Replacements in an antibody Fv against a bacterial DUF5615 family PIN-like protein

Target, a DUF5615 family PIN-like protein from bacteria (possibly a single domain of it): MNFLVDAQLPRRMTGWLTDSGGDAIHTLDLPESNRTTDDQVIEVADREQRVIVTKDADFVDGHILHGRPARLC

Starting Fv, heavy chain (HC) and light chain (LC), each numbered sequentially: VH: EVQLVESGGGLVQPGGSLRLSCAASGFSVSDDDVHWVRQAPGKGLEWVARILPSRGVTNYADSVKGRFTISADTSKNTAYLQMNSLRAEDTAVYYCARSDRSKYGLPFDYWGQGTLVTVSS VL: DIQMTQSPSSLSASVGDRVTITCRASQDIYDELAWYQQKPGKAPKLLIYSADTLESGVPSRFSGSGSGTDFTLTISSLQPEDFATYYCQQLFGAPLTFGQGTKVEIK

Backbone model:
């Protein structure tokens, strides 16, 4: 399972997720880094087939309303 | 042995341009983040820019955005800082530094010795 | 932007003293903080990363602690080579800001 860790969460979480047998990147590895919008995070997650790891309710609301990204946790 | 060597500093008038180089050895710039950090005379450290070549990502401090461009040439294992529209407040020693992506928190574990940029009439 | 505030800005101490420097972040940065030492005319040198992890080759008299917003660098017994300026840096979000520095001087 592949992950995209939201900018509000620490980068070391990518190591925890890869230790569990997945691939993980952080939002700081994206072109806009910590200024990446929720829509841009969702677009990358859909394109690269990654599960978004977040505590942000706006991602959850966006997923519910638009069916994107395909996976959220 | 990891090494970073800056070059290209010098005296330039306001509004001028200068390109700094950061030649790396002992690691590939394509594997890690490379940063520029500056220090004005008698002042503290200021982060300037970052490049992550593996994803094509660049980031800039607001004070230099639109004027400075960080880039890398992986075939030469070298990063660059193109500085345009220089101002007196850009006067500083410019360091390049590496973040080893295998270390949690991505600390700047290797630094060059710096190159001096003086912006003066 | 995340502001990093170091305290004190300078201090005077004697060889053998215990020295404590603090750094406060304007928001939660978890443990994504590093400490650097800089001597005049030299590049900064990494001491501590991830708030409390000692970089290889750094003497064990240096230690770091804290998480969230409040962080501490401790030198347990100051040596002559420790007179320098110390910086904290947050690595949680761009811009990757430094504290203003703490100059440690001989008393």
């Amino acid at each position: 399972m592949n992950f995209l860790v939201d900018a509000q969460l620490p980068r070391r979480m990518t190591g925890w997720l890869t230790d569990s047998g997945g691939d993980a990147i952080h939002t700081l590895d994206l072109p806009e880094s910590n200024r990446t919008t929720d829509d841009q995070v969702i677009e990358v997650a859909d394109r690269e087939q990654r599960v978004i790891v977040t505590k942000d309710a706006d991602f959850v609301d966006g997923h519910i309303l638009h069916g994107r990204p395909a996976r959220l946790c | 042995e990891v090494q970073l060597v800056e070059s290209g500093g010098g005296l330039v008038q306001p509004g001028g341009s200068l390109r700094l180089s950061c030649a790396a050895s002992g690691f590939s710039v394509s594997d890690d983040d490379v940063h520029w950090v500056r220090q004005a005379p008698g002042k503290g450290l200021e982060w300037v820019a970052r490049i992550l070549p593996s994803r094509g990502v660049t980031n800039y401090a607001d004070s230099v955005k639109g004027r400075f461009t960080i880039s890398a040439d992986t075939s030469k294992n070298t990063a660059y800082l193109q500085m345009n529209s220089l101002r007196a407040e850009d006067t500083a020693v410019y360091y390049c530094a590496r973040s080893d992506r295998s270390k949690y928190g991505l600390p700047f574990d290797y630094w060059g010795q710096g190159t001096l940029v003086t912006v003066s009439s | 932007d995340i502001q990093m505030t170091q305290s004190p800005s300078s201090l005077s101490a004697s060889v053998g003293d215990r020295v404590t420097i603090t750094c406060r972040a304007s928001q939660d940065i978890y443990d994504e903080l590093a400490w650097y030492q800089q001597k005049p005319g030299k590049a900064p040198k990494l001491l501590i990363y991830s708030a409390d992890t000692l970089e290889s080759g750094v003497p064990s008299r240096f230690s770091g602690s804290g998480s969230g917003t409040d962080f501490t660098l401790t030198i347990s017994s100051l040596q002559p080579e420790d007179f320098a300026t110390y910086y904290c840096q947050q690595l949680f979000g761009a811009p990757l800001t430094f504290g203003q520095g703490t100059k440690v001087e001989i008393k």

All structures and effects described here were computed, with each design judged at its predicted interface, and none was measured.

Round 1 made LC Y30A+F92V in the starting design, the first parent, and the predicted effect on binding was unfavorable. The replacements shrank aromatic side chains in CDR-L1 and CDR-L3, giving up broad surfaces of the kind antibodies often lay against an antigen. Neither parent nor variant could be placed reliably on the target, so the loss could not be traced to a contact. The pair was dropped.

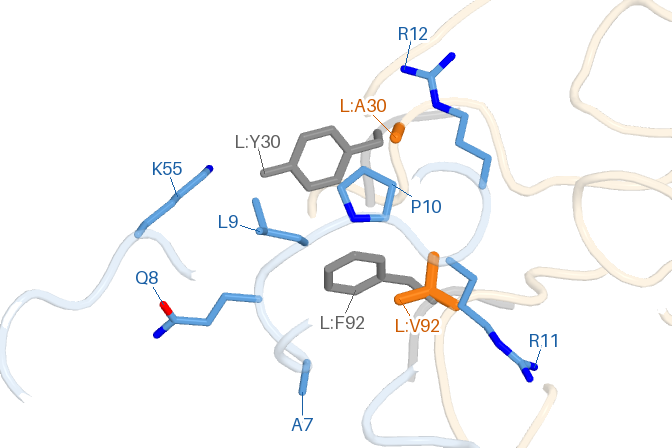
LC Y30A+F92V near target A7 to R12 and K55, with old side chains in gray, new ones in orange and target residues in blue. Dashes in these pictures mark polar contacts in a single prediction; only those that persist from model to model count as bonds in the text.

In round 2, the binder with HC R55H+G105Q was expected to bind less avidly than the parent. Histidine shortened the CDR-H2 side chain and removed most of its positive charge, while glutamine added bulk and restricted the backbone at a CDR-H3 glycine. The binding orientation remained uncertain, and either replacement could have been responsible. Neither was kept.

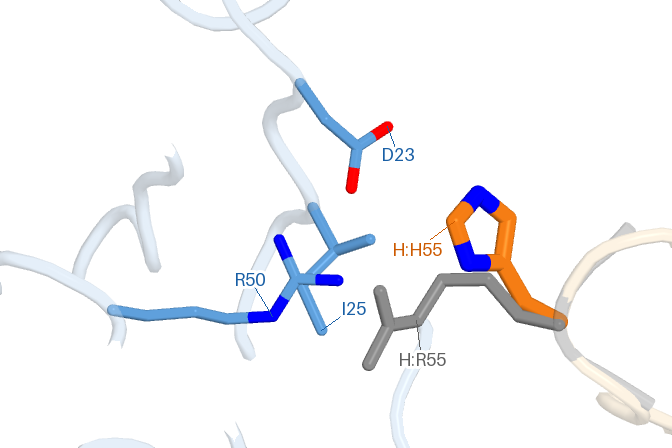
HC R55H near target D23, I25 and R50, with the old binder laid onto the new pose.

Round 3 tested HC V57H+LC Y30Q, and modelled affinity decreased relative to the parent. A small hydrophobic residue in CDR-H2 and the CDR-L1 tyrosine both gave way to more polar side chains, with no dependable contacts to explain the result. LC Y30 had now been replaced in two losing variants, though never alone. The parent stayed.

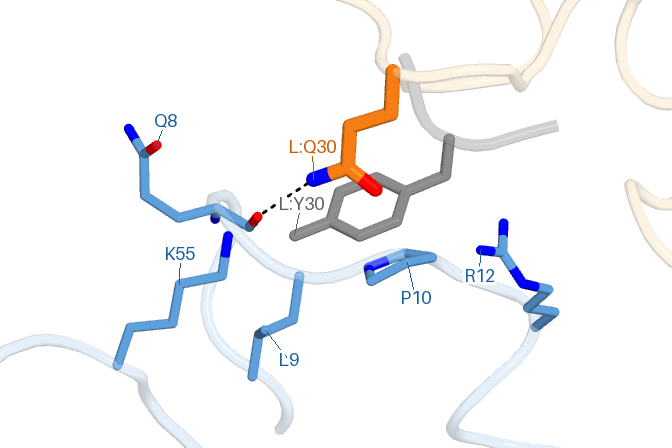
LC Y30Q near target Q8, L9, P10, R12 and K55.

For LC E32W+G93L in round 4, the predicted outcome was a loss of affinity. The pair removed a negative charge from CDR-L1 and put large hydrophobic groups into both that loop and CDR-L3. The extra nonpolar surface did not yield a well-defined complex, and both replacements were discarded.

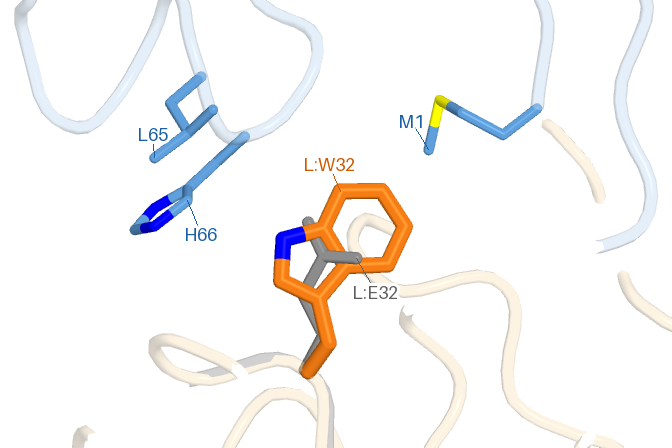
LC E32W near target M1, L65 and H66, with the old binder laid onto the new pose.

With HC R101Y in round 5, the binder was computed to hold the target less firmly. This exchanged a flexible, positive CDR-H3 side chain for a neutral aromatic one. The loss belonged to that single replacement, but its structural cause was unclear because the docking was still unsettled. The parent kept its arginine.

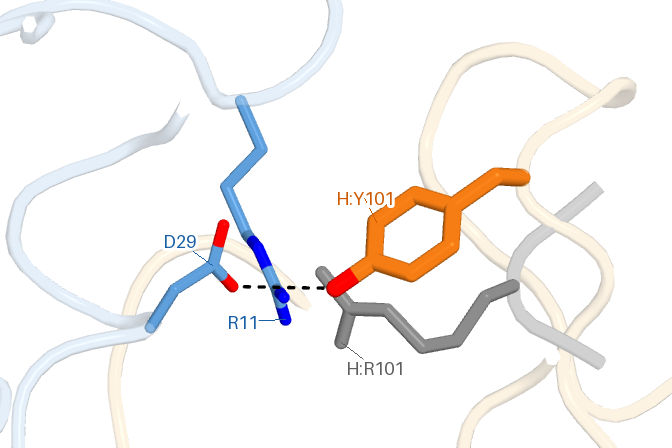
HC R101Y near target R11 and D29.

Round 6 combined HC R101K+LC F92V, and the predicted effect was unfavorable. Lysine preserved the CDR-H3 charge without arginine's flat, hydrogen-bonding guanidinium group, and valine again took the place of the CDR-L3 ring. No trustworthy interface emerged. Both variants containing LC F92V had lost ground, but each carried a second replacement that could share the blame. The pair was dropped.

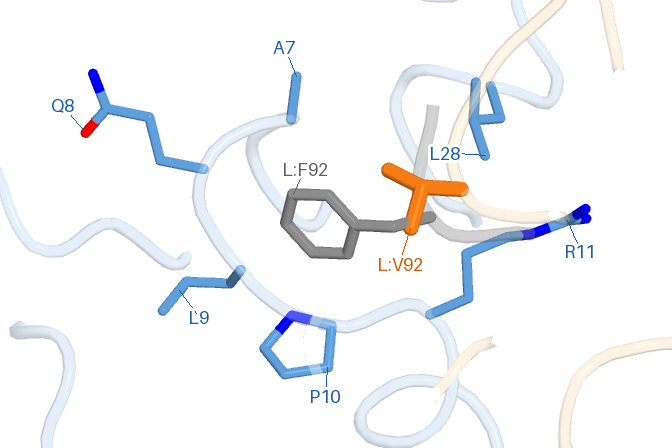
LC F92V near target A7 to R11 and L28.

In round 7, the binder with LC D31E was expected to bind about as avidly as the parent. The CDR-L1 side chain grew by one methylene and kept its negative charge. A neutral result suited so conservative a change, although the uncertain pose left its surroundings unknown. It was not adopted.

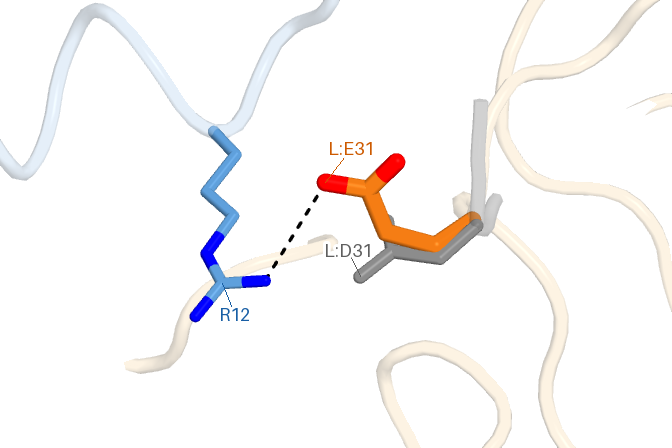
LC D31E near target R12.

Round 8 tested HC L52Y+LC D31E, and modelled affinity fell relative to the parent. Because LC D31E alone had made little difference, the likelier cause was the larger, more polar tyrosine in CDR-H2. That inference came from comparing variants, as there were still no reliable contacts to inspect. Neither replacement was retained.

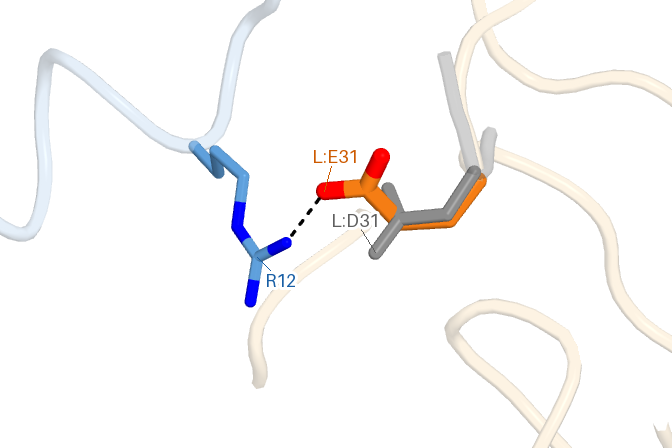
LC D31E, from the variant also carrying HC L52Y, near target R12.

For HC V57N+LC E32V in round 9, the prediction was a loss of affinity. The pair made a hydrophobic CDR-H2 position polar and an acidic CDR-L1 position hydrophobic. Each site had been altered in an earlier losing pair, but with the complex unresolved their contributions could not be separated. The starting design remained the parent.

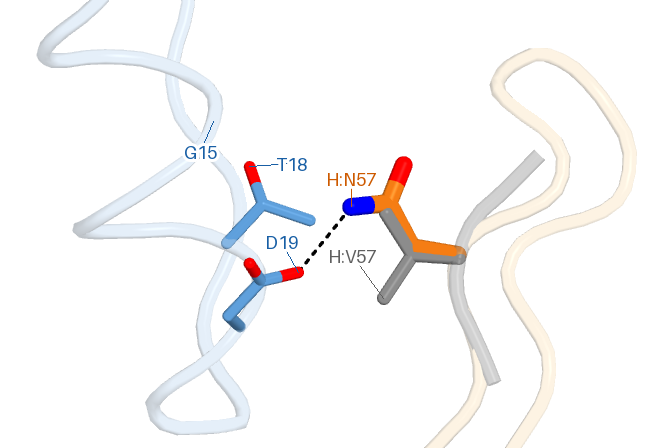
HC V57N near target G15, T18 and D19, with the old binder laid onto the new pose.

With HC R101Y+LC A94F in round 10, the binder was predicted to hold the target more firmly. Where the parent had no settled position, this variant docked with identifiable contacts. HC Y101 hydrogen-bonded to target D29, while LC F94 in CDR-L3 rested against target L28 and made a backbone hydrogen bond to target N34. A phenyl ring offered the leucine far more nonpolar surface than an alanine could, which may have helped anchor this target loop. Since HC R101Y alone had been unfavorable, the gain appeared to depend on LC A94F, either by itself or together with the tyrosine. The double variant became the parent.

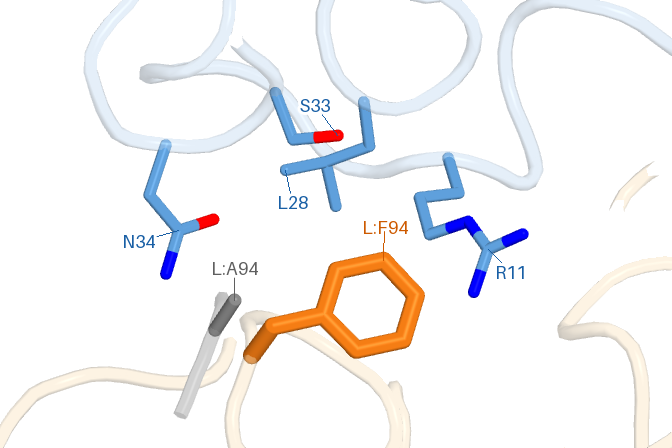
LC A94F near target R11, L28, S33 and N34.

Round 11 made HC V57A+LC F94P, and the predicted effect on binding was essentially nil. HC V57 had lain against target L30 and P31, whereas the shorter alanine touched target D29. LC P94 kept the contact with target L28 but lost the backbone hydrogen bond to N34, consistent with proline's lack of an amide hydrogen. HC R55 also gave up a hydrogen bond to the target D29 backbone and gained contact with target I25. These changes may have offset one another, and they suggested that a nonpolar partner for L28 need not be aromatic. The parent was unchanged.

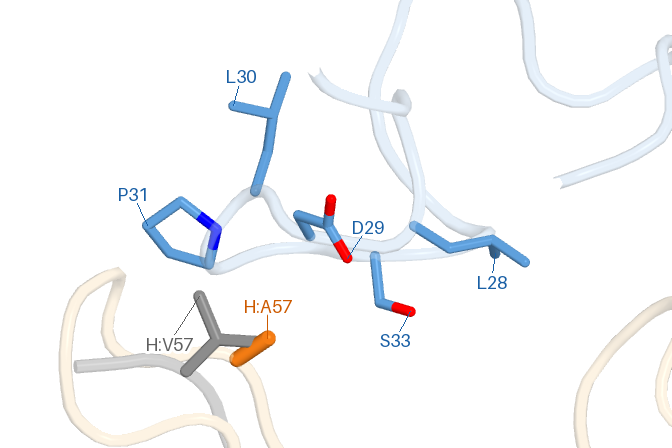
HC V57A near target L28, D29, L30, P31 and S33.

In round 12, the binder with HC P107E was expected to bind far more avidly than the parent. The CDR-H3 proline had made no consistent contact with the target, but the glutamate formed a salt bridge with R12 on a target helix. HC Y101 came to lie against the neighboring target R11, and the HC G105 backbone hydrogen-bonded to that residue. The gain came despite HC D33 approaching the similarly charged target D29, HC R55 losing its contacts with D29, and HC Y104 leaving target W16. Pairing an acid with the arginine was the most direct explanation, though removing proline may also have let the loop settle against the helix. HC P107E was carried forward.

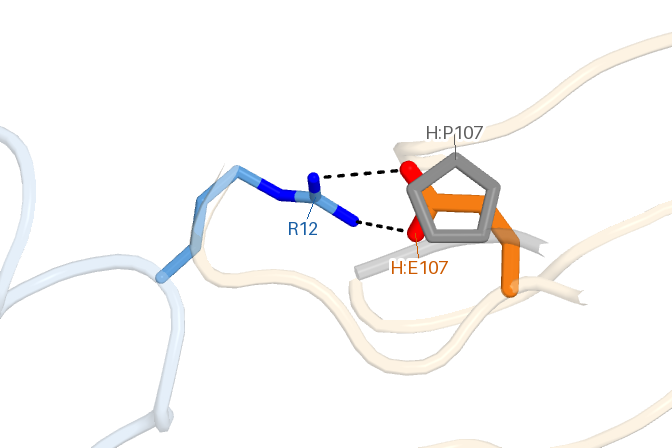
HC P107E near target R12.

Round 13 tested HC R55I, and modelled affinity decreased sharply relative to the parent. The CDR-H2 arginine had formed a salt bridge with target E48, despite lying near the positive target R50. Isoleucine could not pair with the acid and only grazed target D29. The damage spread along the binder loop, as HC R50 lost its hydrogen bond to the target L28 backbone and HC V57 lost contact with target L30 and P31. The long, charged side chain therefore seemed to hold CDR-H2 in place, a benefit that outweighed any nearby repulsion. HC R55 was retained.

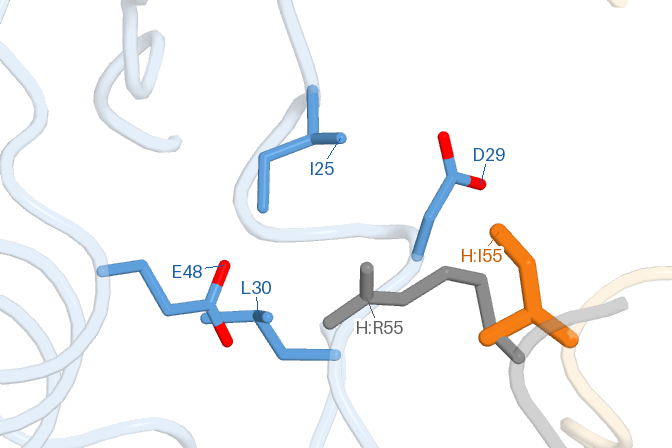
HC R55I near target I25, D29, L30 and E48.

For HC Y104F+LC G93H in round 14, the predicted outcome was a large gain of affinity. HC Y104 in CDR-H3 had spread across target R12, T14, G15 and T18. Without the hydroxyl, F104 covered just T14 and G15 and made a backbone hydrogen bond to target R11. In CDR-L3, G93 had only brushed target L28 and N34, whereas H93 sat against N34 and hydrogen-bonded to the target A7 backbone. LC Y30 also gained a hydrogen bond to the target Q8 backbone, and LC F94 reached target S33. Histidine plausibly filled a gap with a group able to satisfy backbone polarity, and phenylalanine may have seated better on the helix, but neither was tested alone. Both entered the parent.

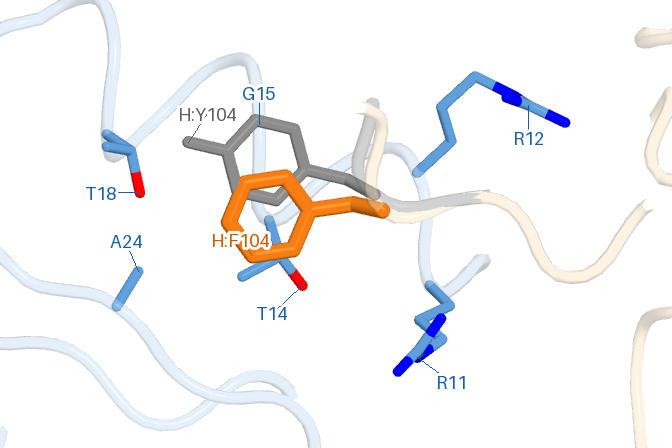
HC Y104F near target R11, R12, T14, G15, T18 and A24.

With HC F104G+E107F in round 15, the binder was computed to hold the target less firmly. G104 kept the backbone hydrogen bond to target R11 but had no ring to cover T14 and G15. F107 lost the salt bridge with target R12 and found no lasting partner. The HC G105 hydrogen bond to R11 and the LC E32 salt bridge with R12 also disappeared. LC D31 paired with R12 instead, and HC Y101 made hydrogen bonds to target D29 and the A24 backbone, but these evidently did not compensate. Lost helix packing and lost charge pairing were both plausible causes. The pair was rejected.

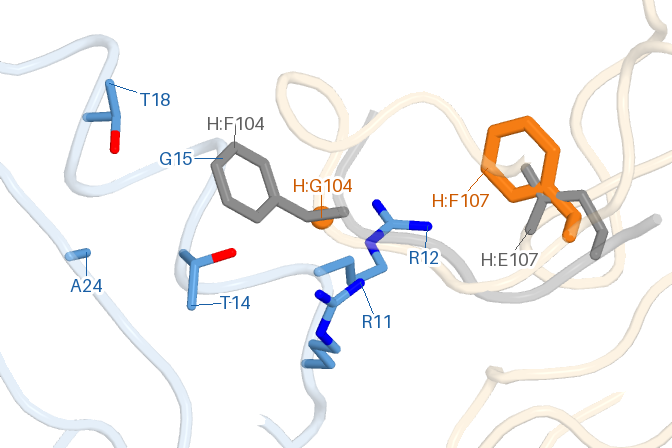
HC F104G+E107F near target R11, R12, T14, G15, T18 and A24.

Round 16 made HC Y101R+LC Y49W, with no appreciable predicted effect on binding. HC Y101 had rested against target R11. The restored arginine formed a salt bridge with target D29 but brought a positive charge close to R11, so attraction and repulsion may have cancelled. At LC framework position 49, tryptophan only skimmed target R12, as tyrosine had. Among the surrounding shifts, HC F104 lost contact with target T14, HC D33 no longer crowded target D29, and HC K103 and LC E32 gained hydrogen bonds to target R12 and R11, respectively. The parent stayed.

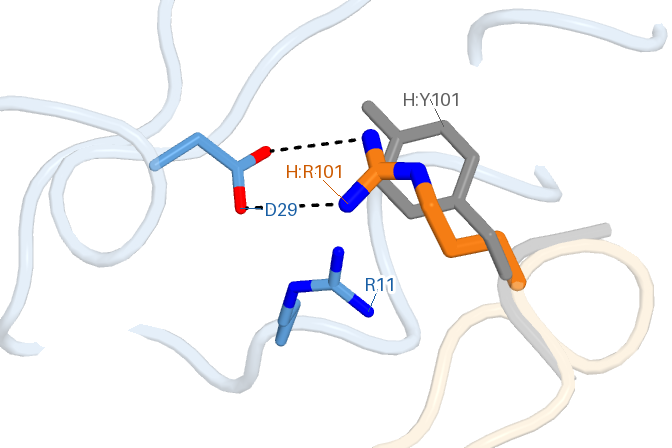
HC Y101R near target R11 and D29.

In round 17, the binder with LC D52S was expected to bind about as avidly as the parent. Neither aspartate nor serine at this CDR-L2 position made a persistent target contact. Removing an acid that had no partner apparently mattered little, and the replacement was not adopted.

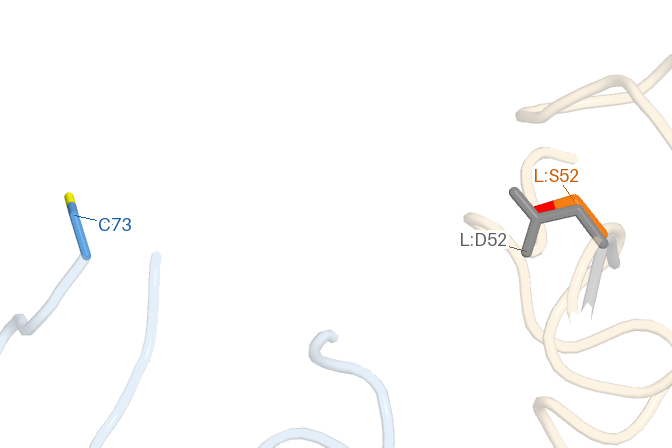
LC D52S with target C73.

The best design overall was the round 14 variant, carrying HC R101Y+Y104F+P107E and LC G93H+A94F. It was predicted to bind far better than the starting Fv, and its interface was modelled with confidence.

Final sequences: VH: EVQLVESGGGLVQPGGSLRLSCAASGFSVSDDDVHWVRQAPGKGLEWVARILPSRGVTNYADSVKGRFTISADTSKNTAYLQMNSLRAEDTAVYYCARSDYSKFGLEFDYWGQGTLVTVSS VL: DIQMTQSPSSLSASVGDRVTITCRASQDIYDELAWYQQKPGKAPKLLIYSADTLESGVPSRFSGSGSGTDFTLTISSLQPEDFATYYCQQLFHFPLTFGQGTKVEIK

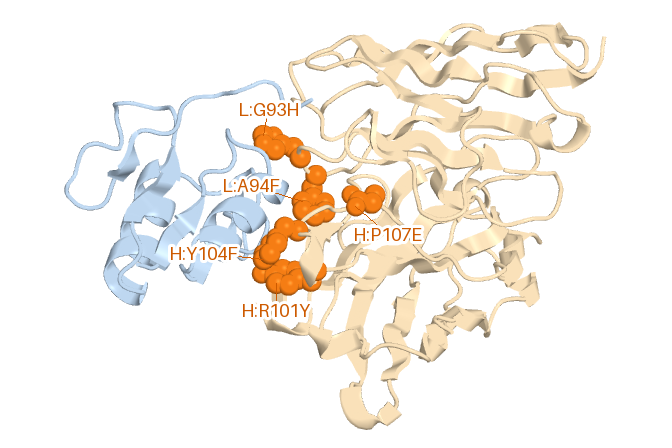
The whole final complex, with the target in pale blue, the binder in pale orange and side chains that differ from the start as orange spheres.

Taken together, the predictions favored a binder that met the target's helical R11 and R12 with well-placed acids. HC E107 and LC E32 formed salt bridges with R12, assisted by a hydrogen bond from LC S50, while HC D33 paired with R11. HC Y101 and L106 lay against R11, the backbones of HC F104 and G105 hydrogen-bonded to it, and the F104 ring covered target T14 and G15. The target's acids called for the opposite charge, with HC R55 reaching E48 and HC R50 pairing with D29. The clearest single-replacement evidence supported an acid at HC 107 and arginine at HC 55.

On the target's loops, the models favored nonpolar surfaces combined with hydrogen bonds to the backbone. LC Y30 and F92 covered the stretch from target Q8 to P10, LC H93 bonded to the A7 backbone, LC F94 met L28, S33 and N34, and HC L52 and V57 lay along D29 to P31. Support for these positions came from contacts and paired replacements, so their individual importance was less certain. The predictions argued against exchanging the charged anchors for hydrophobic residues, against stripping away the aromatic rings at LC 30, LC 92 or HC 104, and probably against enlarging HC L52. They showed little benefit from a positive charge at HC 101, between target R11 and D29, or from changing residues that scarcely reached the target.